The starting design is a nanobody that rests against a cupin from Alphaproteobacteria, using all three of its CDR loops and part of its framework. Structures and outcomes here come from computer modelling, with nothing measured in an assay.

Target sequence: MNIGTSILFENEKIRIWDFKLAQGQSTELHRHLHDYLFVYVTPDNELSITVPNGRDYVQRSPDGYVGYFELPETEDPQMTHMATNIGKGVHRQILVEFLETKKAYAD

Starting nanobody: DVQLVESGGGLVQPGGSLRLSCAASESISRIPSSAWYRQGPGEQRELVAVIAGRSIIKYADSVKGRFTISRDNAKNMVYLLMSNLRPEDTAVYYCNRGANSPWGQGTQVTVSS

Folding the sequences together gives this model.
Amino acid sequence: MNIGTSILFENEKIRIWDFKLAQGQSTELHRHLHDYLFVYVTPDNELSITVPNGRDYVQRSPDGYVGYFELPETEDPQMTHMATNIGKGVHRQILVEFLETKKAYAD
Amino acid sequence: DVQLVESGGGLVQPGGSLRLSCAASESISRIPSSAWYRQGPGEQRELVAVIAGRSIIKYADSVKGRFTISRDNAKNMVYLLMSNLRPEDTAVYYCNRGANSPWGQGTQVTVSS
């Protein structure tokens, strides 16, 4: 399951992703199946988050912004989404998945 | 991925108007964004306009007030209405949506003084 652009590191416990979006670009629709965190490493980020079966929103965040998510055991539609970079520059973040937290609904 | 094909370019005098079209192979309402980019001679490709998600629209400062992006879900089309064109708008214009989608051939817009 690709939730980032490329894998930077992986072992049996964690997977670390580099995640990059040029201005105006969107990710594919992706489904989060592990607990994860991210750290934004670019300034002045503005992402439009589209949630086909949930509520769309805009995330505006500075350099160094951290999100941490523990996924519930019942699948949350808000965790299947895509992001579009509507900011003025490139968007980059580092994502970490906690692989030992894979949810039962993933299979 | 959705296939996107650009058309509607041409030669136009300064102050003129053109409407570019972007045809999609699937329903546009499922596309996470639709965006127009342009690349002038010797320049890097730059964002012109984007429709993100259901309703968010953004424009590059250089075209704000002159260009309008729109979407017609019934026809699976995205448009760029360009008004008050200037020589510096001369470029190949591309429609694209995803980081992994290939770029098309684009459509040439030439504004001749």

Residues are numbered sequentially along each chain, not by an antibody scheme. In CDR1, Pro32 lies against target Ser26 and Met82, while Ser33 hydrogen-bonds to target Ser26 and touches Thr84. In CDR2, Ala52 meets target Thr84 and Ile56 meets target Val58, while Arg54 and Lys58 form salt bridges with target Asp56 and Glu46, respectively. Framework Tyr37 and Leu47 hold the target loop around Gly24, and Ala99 in CDR3 makes a backbone hydrogen bond with target Ser26.

Every replacement below is in the nanobody. Each mutant is built from and compared with the parent sequence, meaning the best design so far.

What does Ala35Met + Arg54Gln + Lys58Asp do to the starting design?

Prediction: It comes out far behind, with no reliable placement on the target. Gln54 lacks the charge that paired Arg54 with target Asp56, and Asp58 would face target Glu46 with a like charge. Those losses are plausible causes, though the larger Met35 near target Gly24 may contribute.

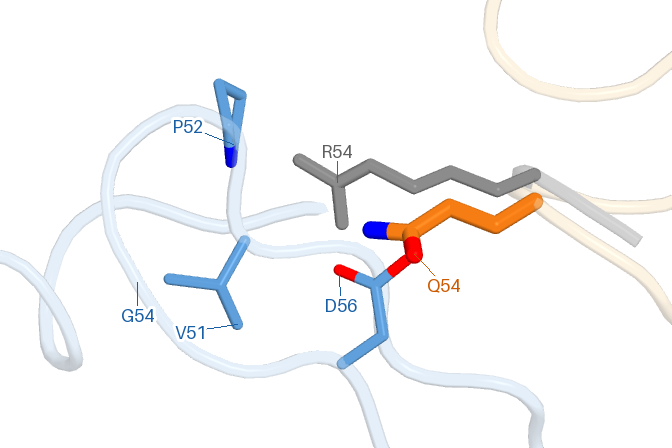
Arg54Gln, laid onto the parent's pose near target Pro52 and Asp56, with the old side chain gray, the new one orange and target residues blue. In every panel, a dashed line is a polar contact in that particular model; the text counts only contacts that most of the models share.

How does Arg97Lys + Gly98His + Ala99Met fare in CDR3?

Prediction: The mutant comes out level with the parent sequence, which stays. Lys97 only grazes target Ser26, as arginine did. His98 reaches target Glu28, and Met99 keeps the backbone bond while adding contact with target Gly4, Leu21 and Thr27. Tyr37 loses its hydrogen bond to target Gly24 and Arg54 its packing on target Asp56, perhaps cancelling the gains.

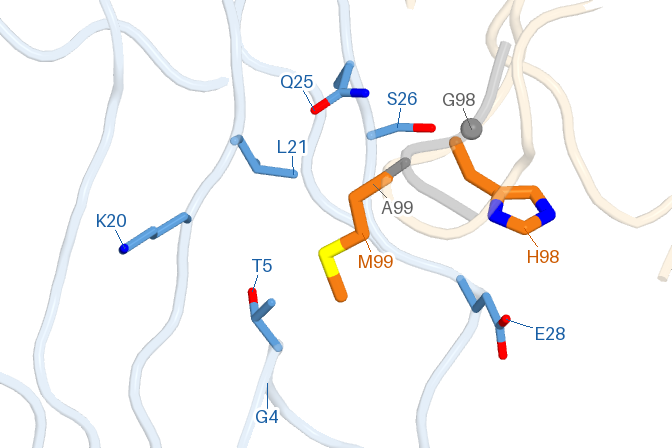
Ala99Met and Gly98His beside target Leu21, Ser26 and Glu28.

What happens with Ser33Thr + Arg54Asn?

Prediction: This pair comes out behind. Thr33 still touches target Ser26, but its hydrogen bond moves to target Thr84. The short, neutral Asn54 hardly reaches target Asp56, giving up both the salt bridge and the hydrogen bond to the backbone of target Pro52. That looks the likelier cost.

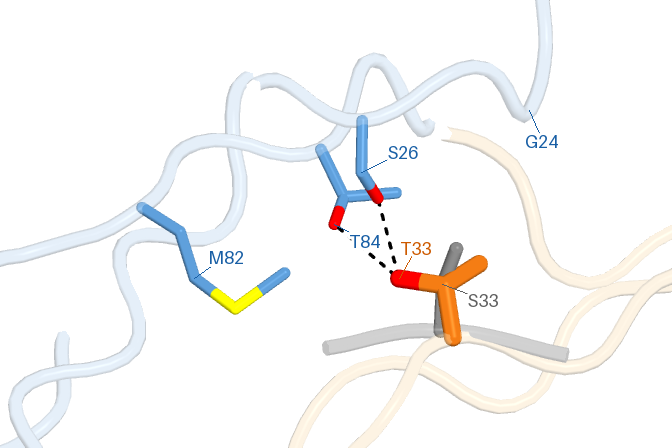
Ser33Thr with target Ser26, Met82 and Thr84.

And Pro32Asp + Val50Tyr?

Prediction: It falls far behind, and the model finds no convincing complex. Asp32 puts a charge where proline lay against target Ser26 and Met82. Val50 only brushed target Gly24, Thr84 and Ile86, but a tyrosine ring may need more room than that gap offers.

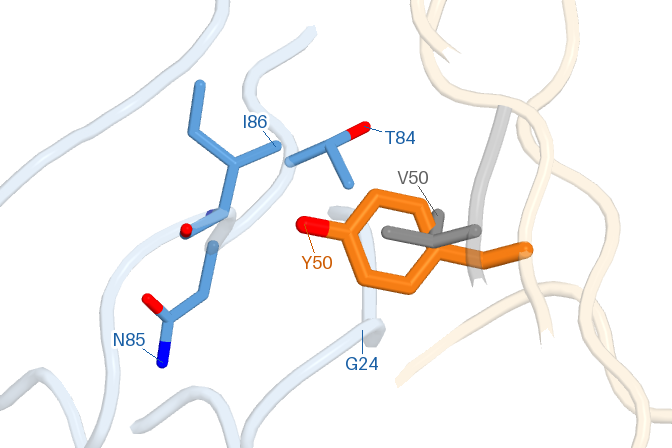
Val50Tyr among target Gly24, Thr84 and Ile86.

Where does Ala52Thr + Ile56Asn leave CDR2?

Prediction: The mutant ends up far behind, without a dependable pose. Ala52 sat directly against target Thr84, where a branched side chain may fit poorly. Asn56 also puts a polar amide in place of the hydrocarbon that touched target Val58. Either could be responsible.

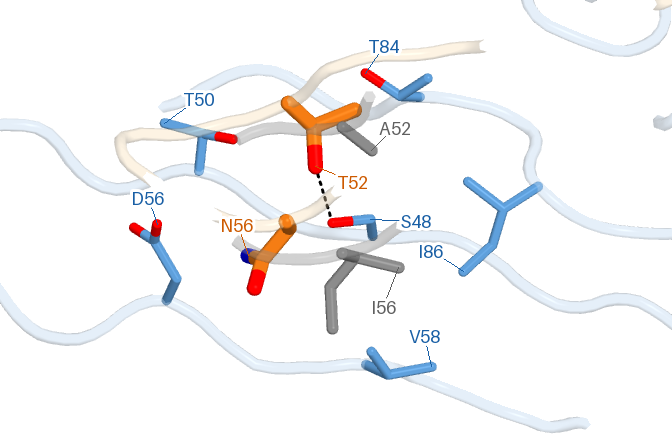
Ala52Thr and Ile56Asn near target Val58, Thr84 and Ile86.

What is the effect of Pro32Ile + Gly53Arg?

Prediction: This mutant comes out far behind and cannot be docked with confidence. Ile32 preserves the nonpolar character of the proline beside target Met82. Arg53 is the more drastic change: glycine lay just at the edge of target Ser48 and Thr50, and a long side chain could crowd that strand.

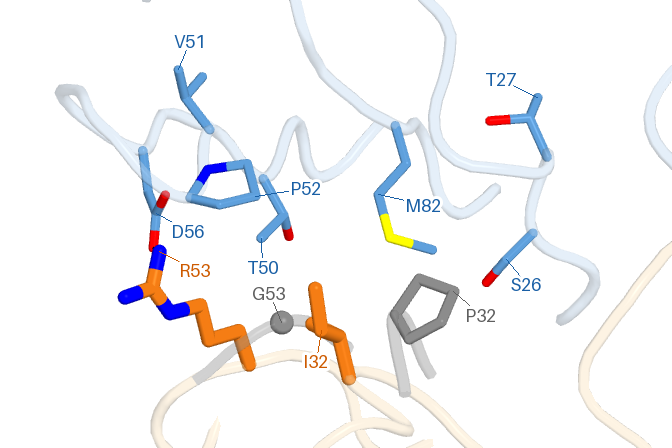
Gly53Arg and Pro32Ile near target Thr50, Asp56 and Met82.

How about Gly53Ile + Arg54His + Gly98Ala?

Prediction: It too lands far behind, its position uncertain. Ile53 adds bulk near target Thr50, while histidine, shorter and mostly uncharged, is unlikely to reproduce the salt bridge from Arg54 to target Asp56. Gly98 made only glancing contact with target Gln25 and Ser26, and the effect of its replacement cannot be separated out.

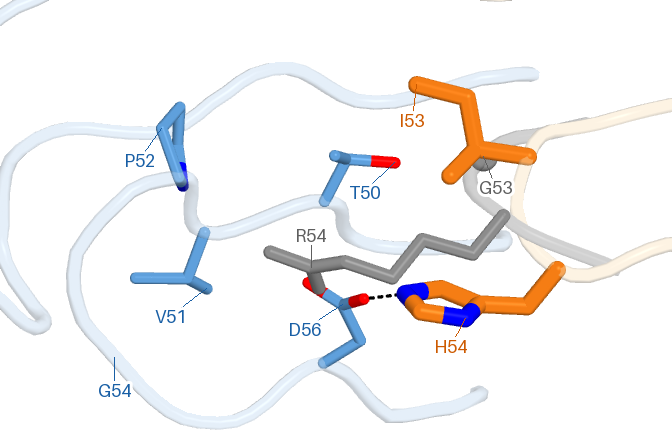
Arg54His and Gly53Ile beside target Thr50, Pro52 and Asp56.

What comes of Pro32Tyr + Ala99Ile?

Prediction: The pair comes out ahead and becomes the parent sequence. Tyr32 gives up proline's contact with target Ser26 but stays against Met82, a good partner for an aromatic ring. Ile99 retains the backbone bond to target Ser26 and reaches the nonpolar Leu21. Arg54 loses its packing on target Asp56 but keeps the salt bridge. Better hydrophobic contact may explain the gain, though neither replacement is tested alone.

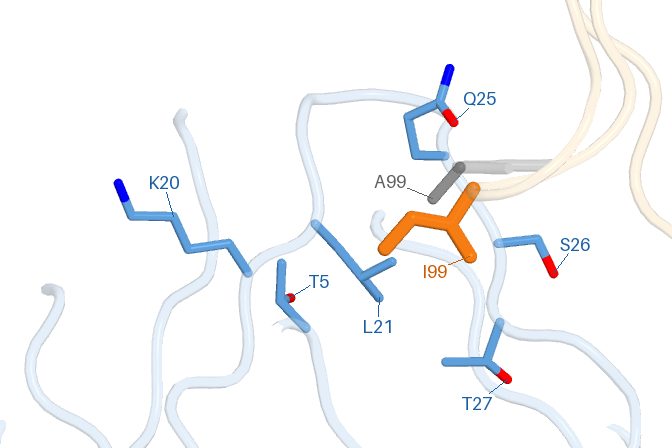
Ala99Ile with target Leu21, Gln25 and Ser26.

How does the new parent sequence respond to Ile31Val + Val50Lys?

Prediction: The mutant drops far behind, with no trustworthy pose. Ile31 in CDR1 rested on target Thr50 and Pro52, and valine shortens its reach. Val50 now sits against target Gly24, so lysine would probably bury a charge with no acidic partner close by.

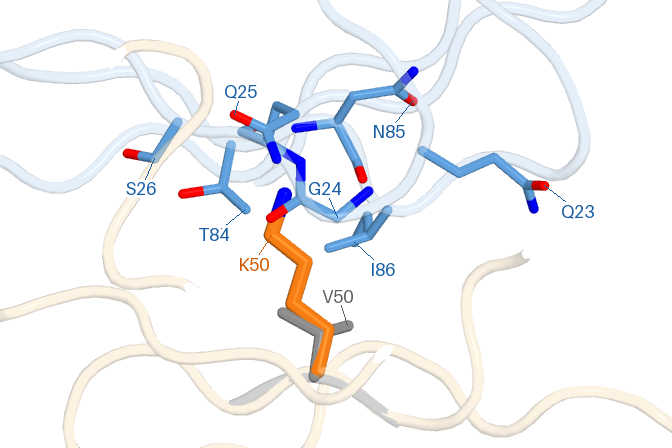
Val50Lys, laid onto the parent's pose near target Gly24, Thr84 and Ile86.

What does Ser33Arg + Gly53Phe bring?

Prediction: It comes out far behind, and no clear binding mode emerges. Ser33 lay against target Thr84 and Gly53 skimmed target Thr50. Both replacements put large side chains where very small ones faced the target's strands, so crowding is a reasonable guess.

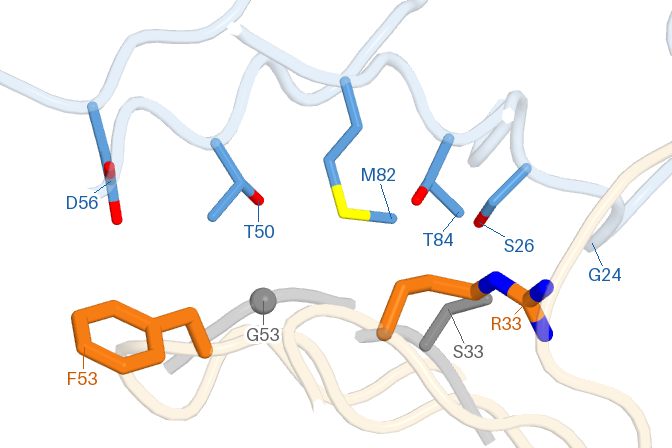
Ser33Arg and Gly53Phe near target Ser26, Thr50 and Thr84.

What if the replacements are Ala52Asn + Gly53Leu?

Prediction: Again the mutant is far behind, and the model cannot settle on a complex. These neighbours both grow, one facing target Thr84 and the other target Thr50. This stretch of CDR2 seems to lie too close to the target for such additions.

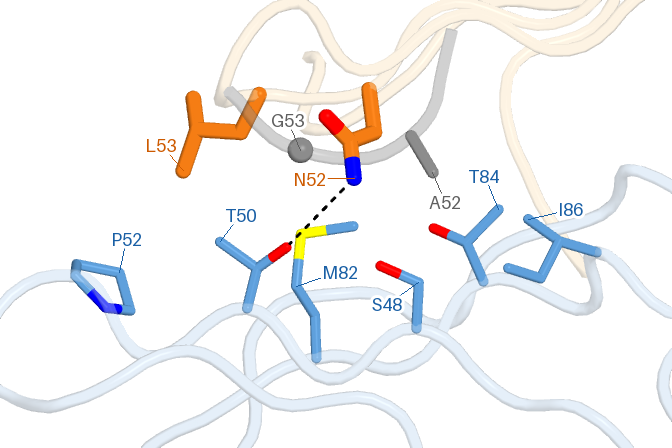
Ala52Asn and Gly53Leu near target Ser48, Thr50 and Thr84.

How does Ile31Ala + Tyr32Arg play out in CDR1?

Prediction: It comes out behind. Arg32 keeps contact with target Met82 and gains a salt bridge to target Glu28, but Ala31 loses isoleucine's packing on target Thr50 and Pro52. Ile56 gains contact with target Val58, while Val50 and Ile99 slip off target Gly24 and Leu21, respectively. The new charge pair apparently does not repay the lost packing.

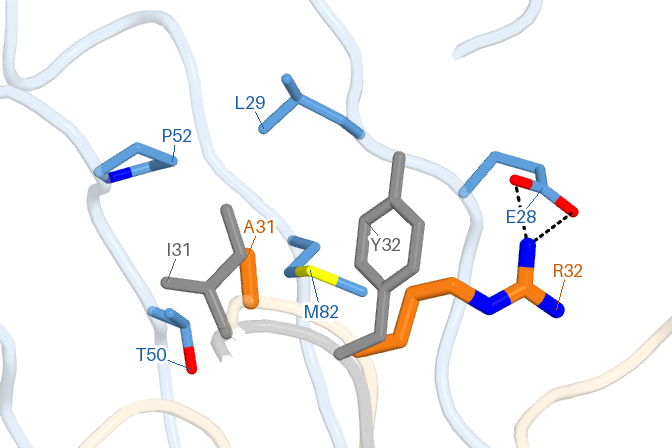
Tyr32Arg and Ile31Ala with target Glu28, Thr50, Pro52 and Met82.

What about Ser33Val + Arg54His + Lys58Tyr?

Prediction: This combination finishes far behind, lacking a credible pose. It removes the positive charges that paired with target Asp56 and Glu46, which may be explanation enough. Val33 also trades a hydroxyl for a branched, nonpolar group beside target Thr84.

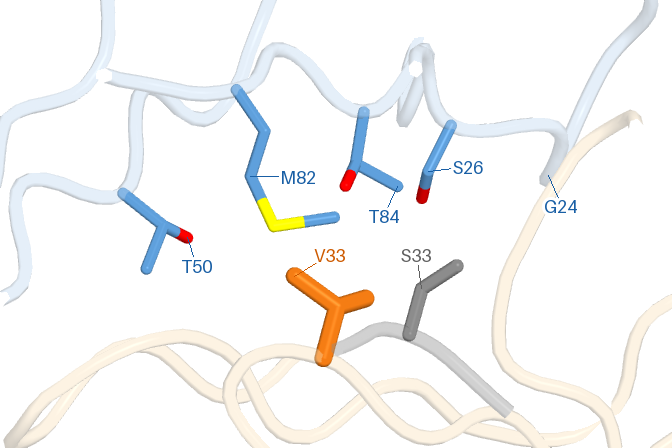
Ser33Val near target Ser26, Met82 and Thr84.

How does Ser34Ala + Ser55Arg + Lys58Arg compare?

Prediction: It comes out ahead, and all three replacements pass into the parent sequence. Positions 34 and 55 have no steady contact with the target before or after. Arg58 keeps lysine's salt bridge to target Glu46 and its contact with Ile86, although it approaches the like-charged target Arg60.

The other changes occur nearby. Tyr32 spreads onto target Thr50 and Pro52, and the Gly53 backbone hydrogen-bonds to target Thr50, while Ile31 loses packing on target Thr50 and Ser33 on target Thr84. The loops may be seated better, but the contacts do not reveal which replacement is responsible.

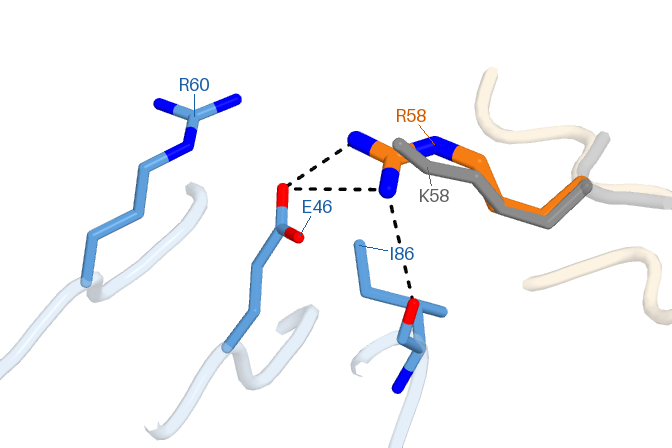
Lys58Arg with target Glu46, Arg60 and Ile86.

What follows from Tyr32Asn + Ala52Gly?

Prediction: The mutant slips far behind and has no well-defined pose. Asn32 lacks the ring that covered target Thr50, Pro52 and Met82, and Gly52 lacks the methyl group that met target Thr84. Smaller side chains can cost too, presumably by leaving gaps or loosening the loop.

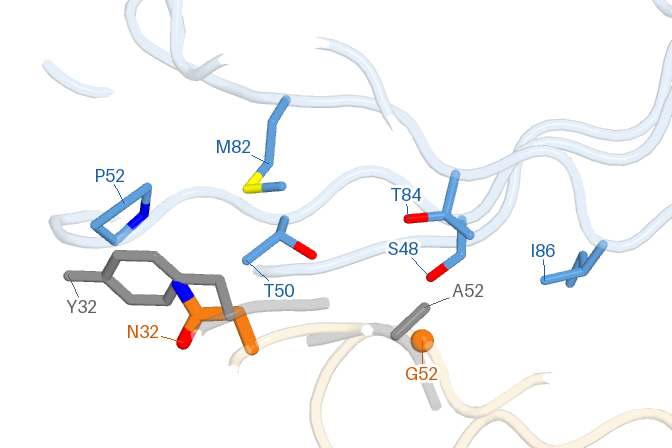
Tyr32Asn and Ala52Gly near target Thr50, Pro52, Met82 and Thr84.

Where does Ile56Thr + Gly98Asp land?

Prediction: This pair comes out ahead and is carried forward as the parent sequence. Thr56, branched like isoleucine but smaller and more polar, stays against target Ser48 and Ile86 while letting go of Val58. Asp98 turns glycine's faint contact with target Ser26 into real packing, yet sits near the like-charged target Glu28. The contacts do not clearly account for the improvement.

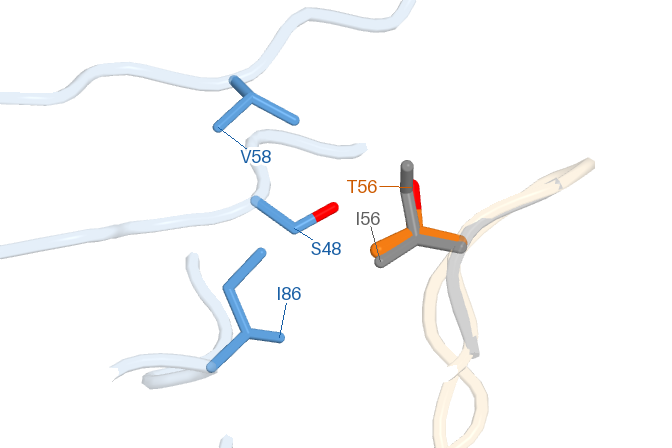
Ile56Thr with target Ser48, Val58 and Ile86.

What do Ala35Pro + Gly53Ala do together?

Prediction: They come out behind, although the complex holds. Pro35 presses more closely on target Gly24, and Ala53 keeps the backbone bond to target Thr50 while touching Asp56. Ser33 gains a hydrogen bond to target Ser26, but Tyr37 and Arg54 lose theirs to the backbones of target Gly24 and Val51, respectively. Each loss is close to an enlarged side chain, suggesting that even modest bulk disturbs the fit.

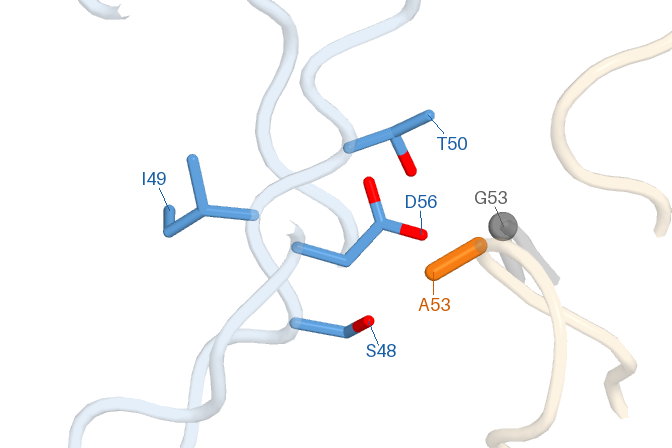
Gly53Ala beside target Ser48, Thr50 and Asp56.

How does Ala52Val + Arg58Val + Asp98Pro turn out?

Prediction: It comes out far behind, with no reliable placement. Val52 adds branching against target Thr84, and Val58 cannot form a salt bridge with target Glu46. Pro98 removes the charge near target Glu28 but constrains the backbone right beside the bond from Ile99 to target Ser26. Any of these could contribute.

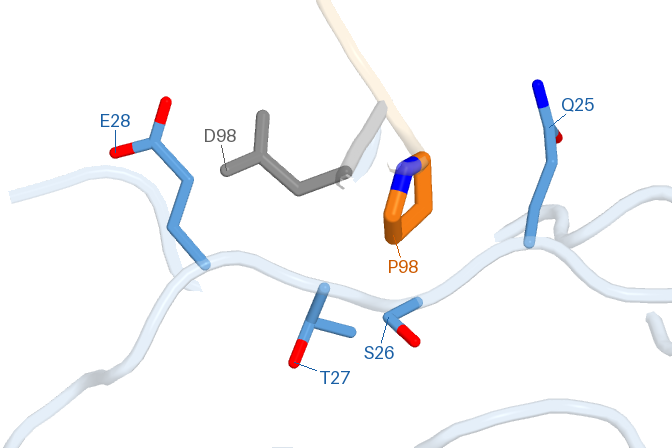
Asp98Pro near target Gln25, Ser26 and Glu28.

And what of Thr56Ile + Arg58Val + Ile99Ala?

Prediction: The mutant comes out behind. Ile56 keeps contact with target Ile86 and swaps target Ser48 for Val58. Ala99 preserves the contact with target Gln25 and the backbone bond to Ser26, though neighbouring Asn100 loses its packing on target Glu28. The nanobody's Val58 still touches target Ile86, but the salt bridge to Glu46 is gone, which is the clearest chemical loss.

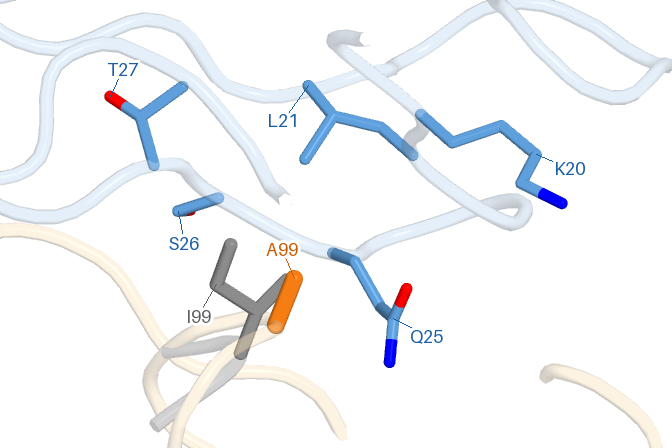
Ile99Ala near target Leu21, Gln25 and Ser26.

The best design overall carries Pro32Tyr + Ser34Ala + Ser55Arg + Ile56Thr + Lys58Arg + Gly98Asp + Ala99Ile. It comes out far ahead of the starting design in the prediction, with a confidently modelled interface.

Final nanobody: DVQLVESGGGLVQPGGSLRLSCAASESISRIYSAAWYRQGPGEQRELVAVIAGRRTIRYADSVKGRFTISRDNAKNMVYLLMSNLRPEDTAVYYCNRDINSPWGQGTQVTVSS

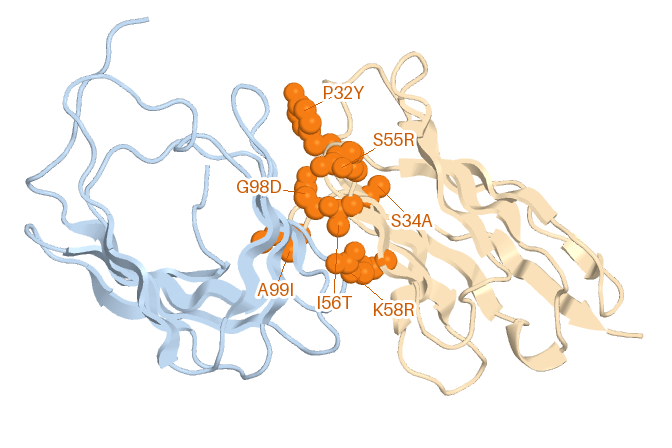
The whole final complex, with the target pale blue, the nanobody pale orange and the side chains that differ from the start as orange spheres.

So what does this target want from a binder? Since replacements always come in groups, the lessons rest on recurring patterns. The predictions favor positive side chains facing the target's acids: arginine at nanobody position 54 for target Asp56, and arginine or lysine at 58 for target Glu46. Every mutant that gives up either charge falls behind. Framework Asp61 adds a salt bridge to target Lys88 in the final model.

Against the target's strands, the predictions favor a close fit from small residues: Ser33 and Ala52 at target Thr84, and Gly53 with its backbone bonded to target Thr50. Thr56 suits the partly polar spot between target Ser48 and Ile86. There is room for a broad ring at position 32, where tyrosine covers target Thr50, Pro52 and Met82.

Around target Gly24, the favored design keeps the hydrogen bonds of Tyr37 and the nonpolar contacts of Leu47 and Val50. CDR3 appears more forgiving, with alanine, methionine and isoleucine at 99 all preserving the backbone bond to target Ser26, and Asn100 hydrogen-bonding to target Glu28 in the final model. The changes the predictions argue against are lost positive charge at 54 or 58, added bulk at 33, 35, 52 or 53, glycine at 52, and a large or charged side chain at 50.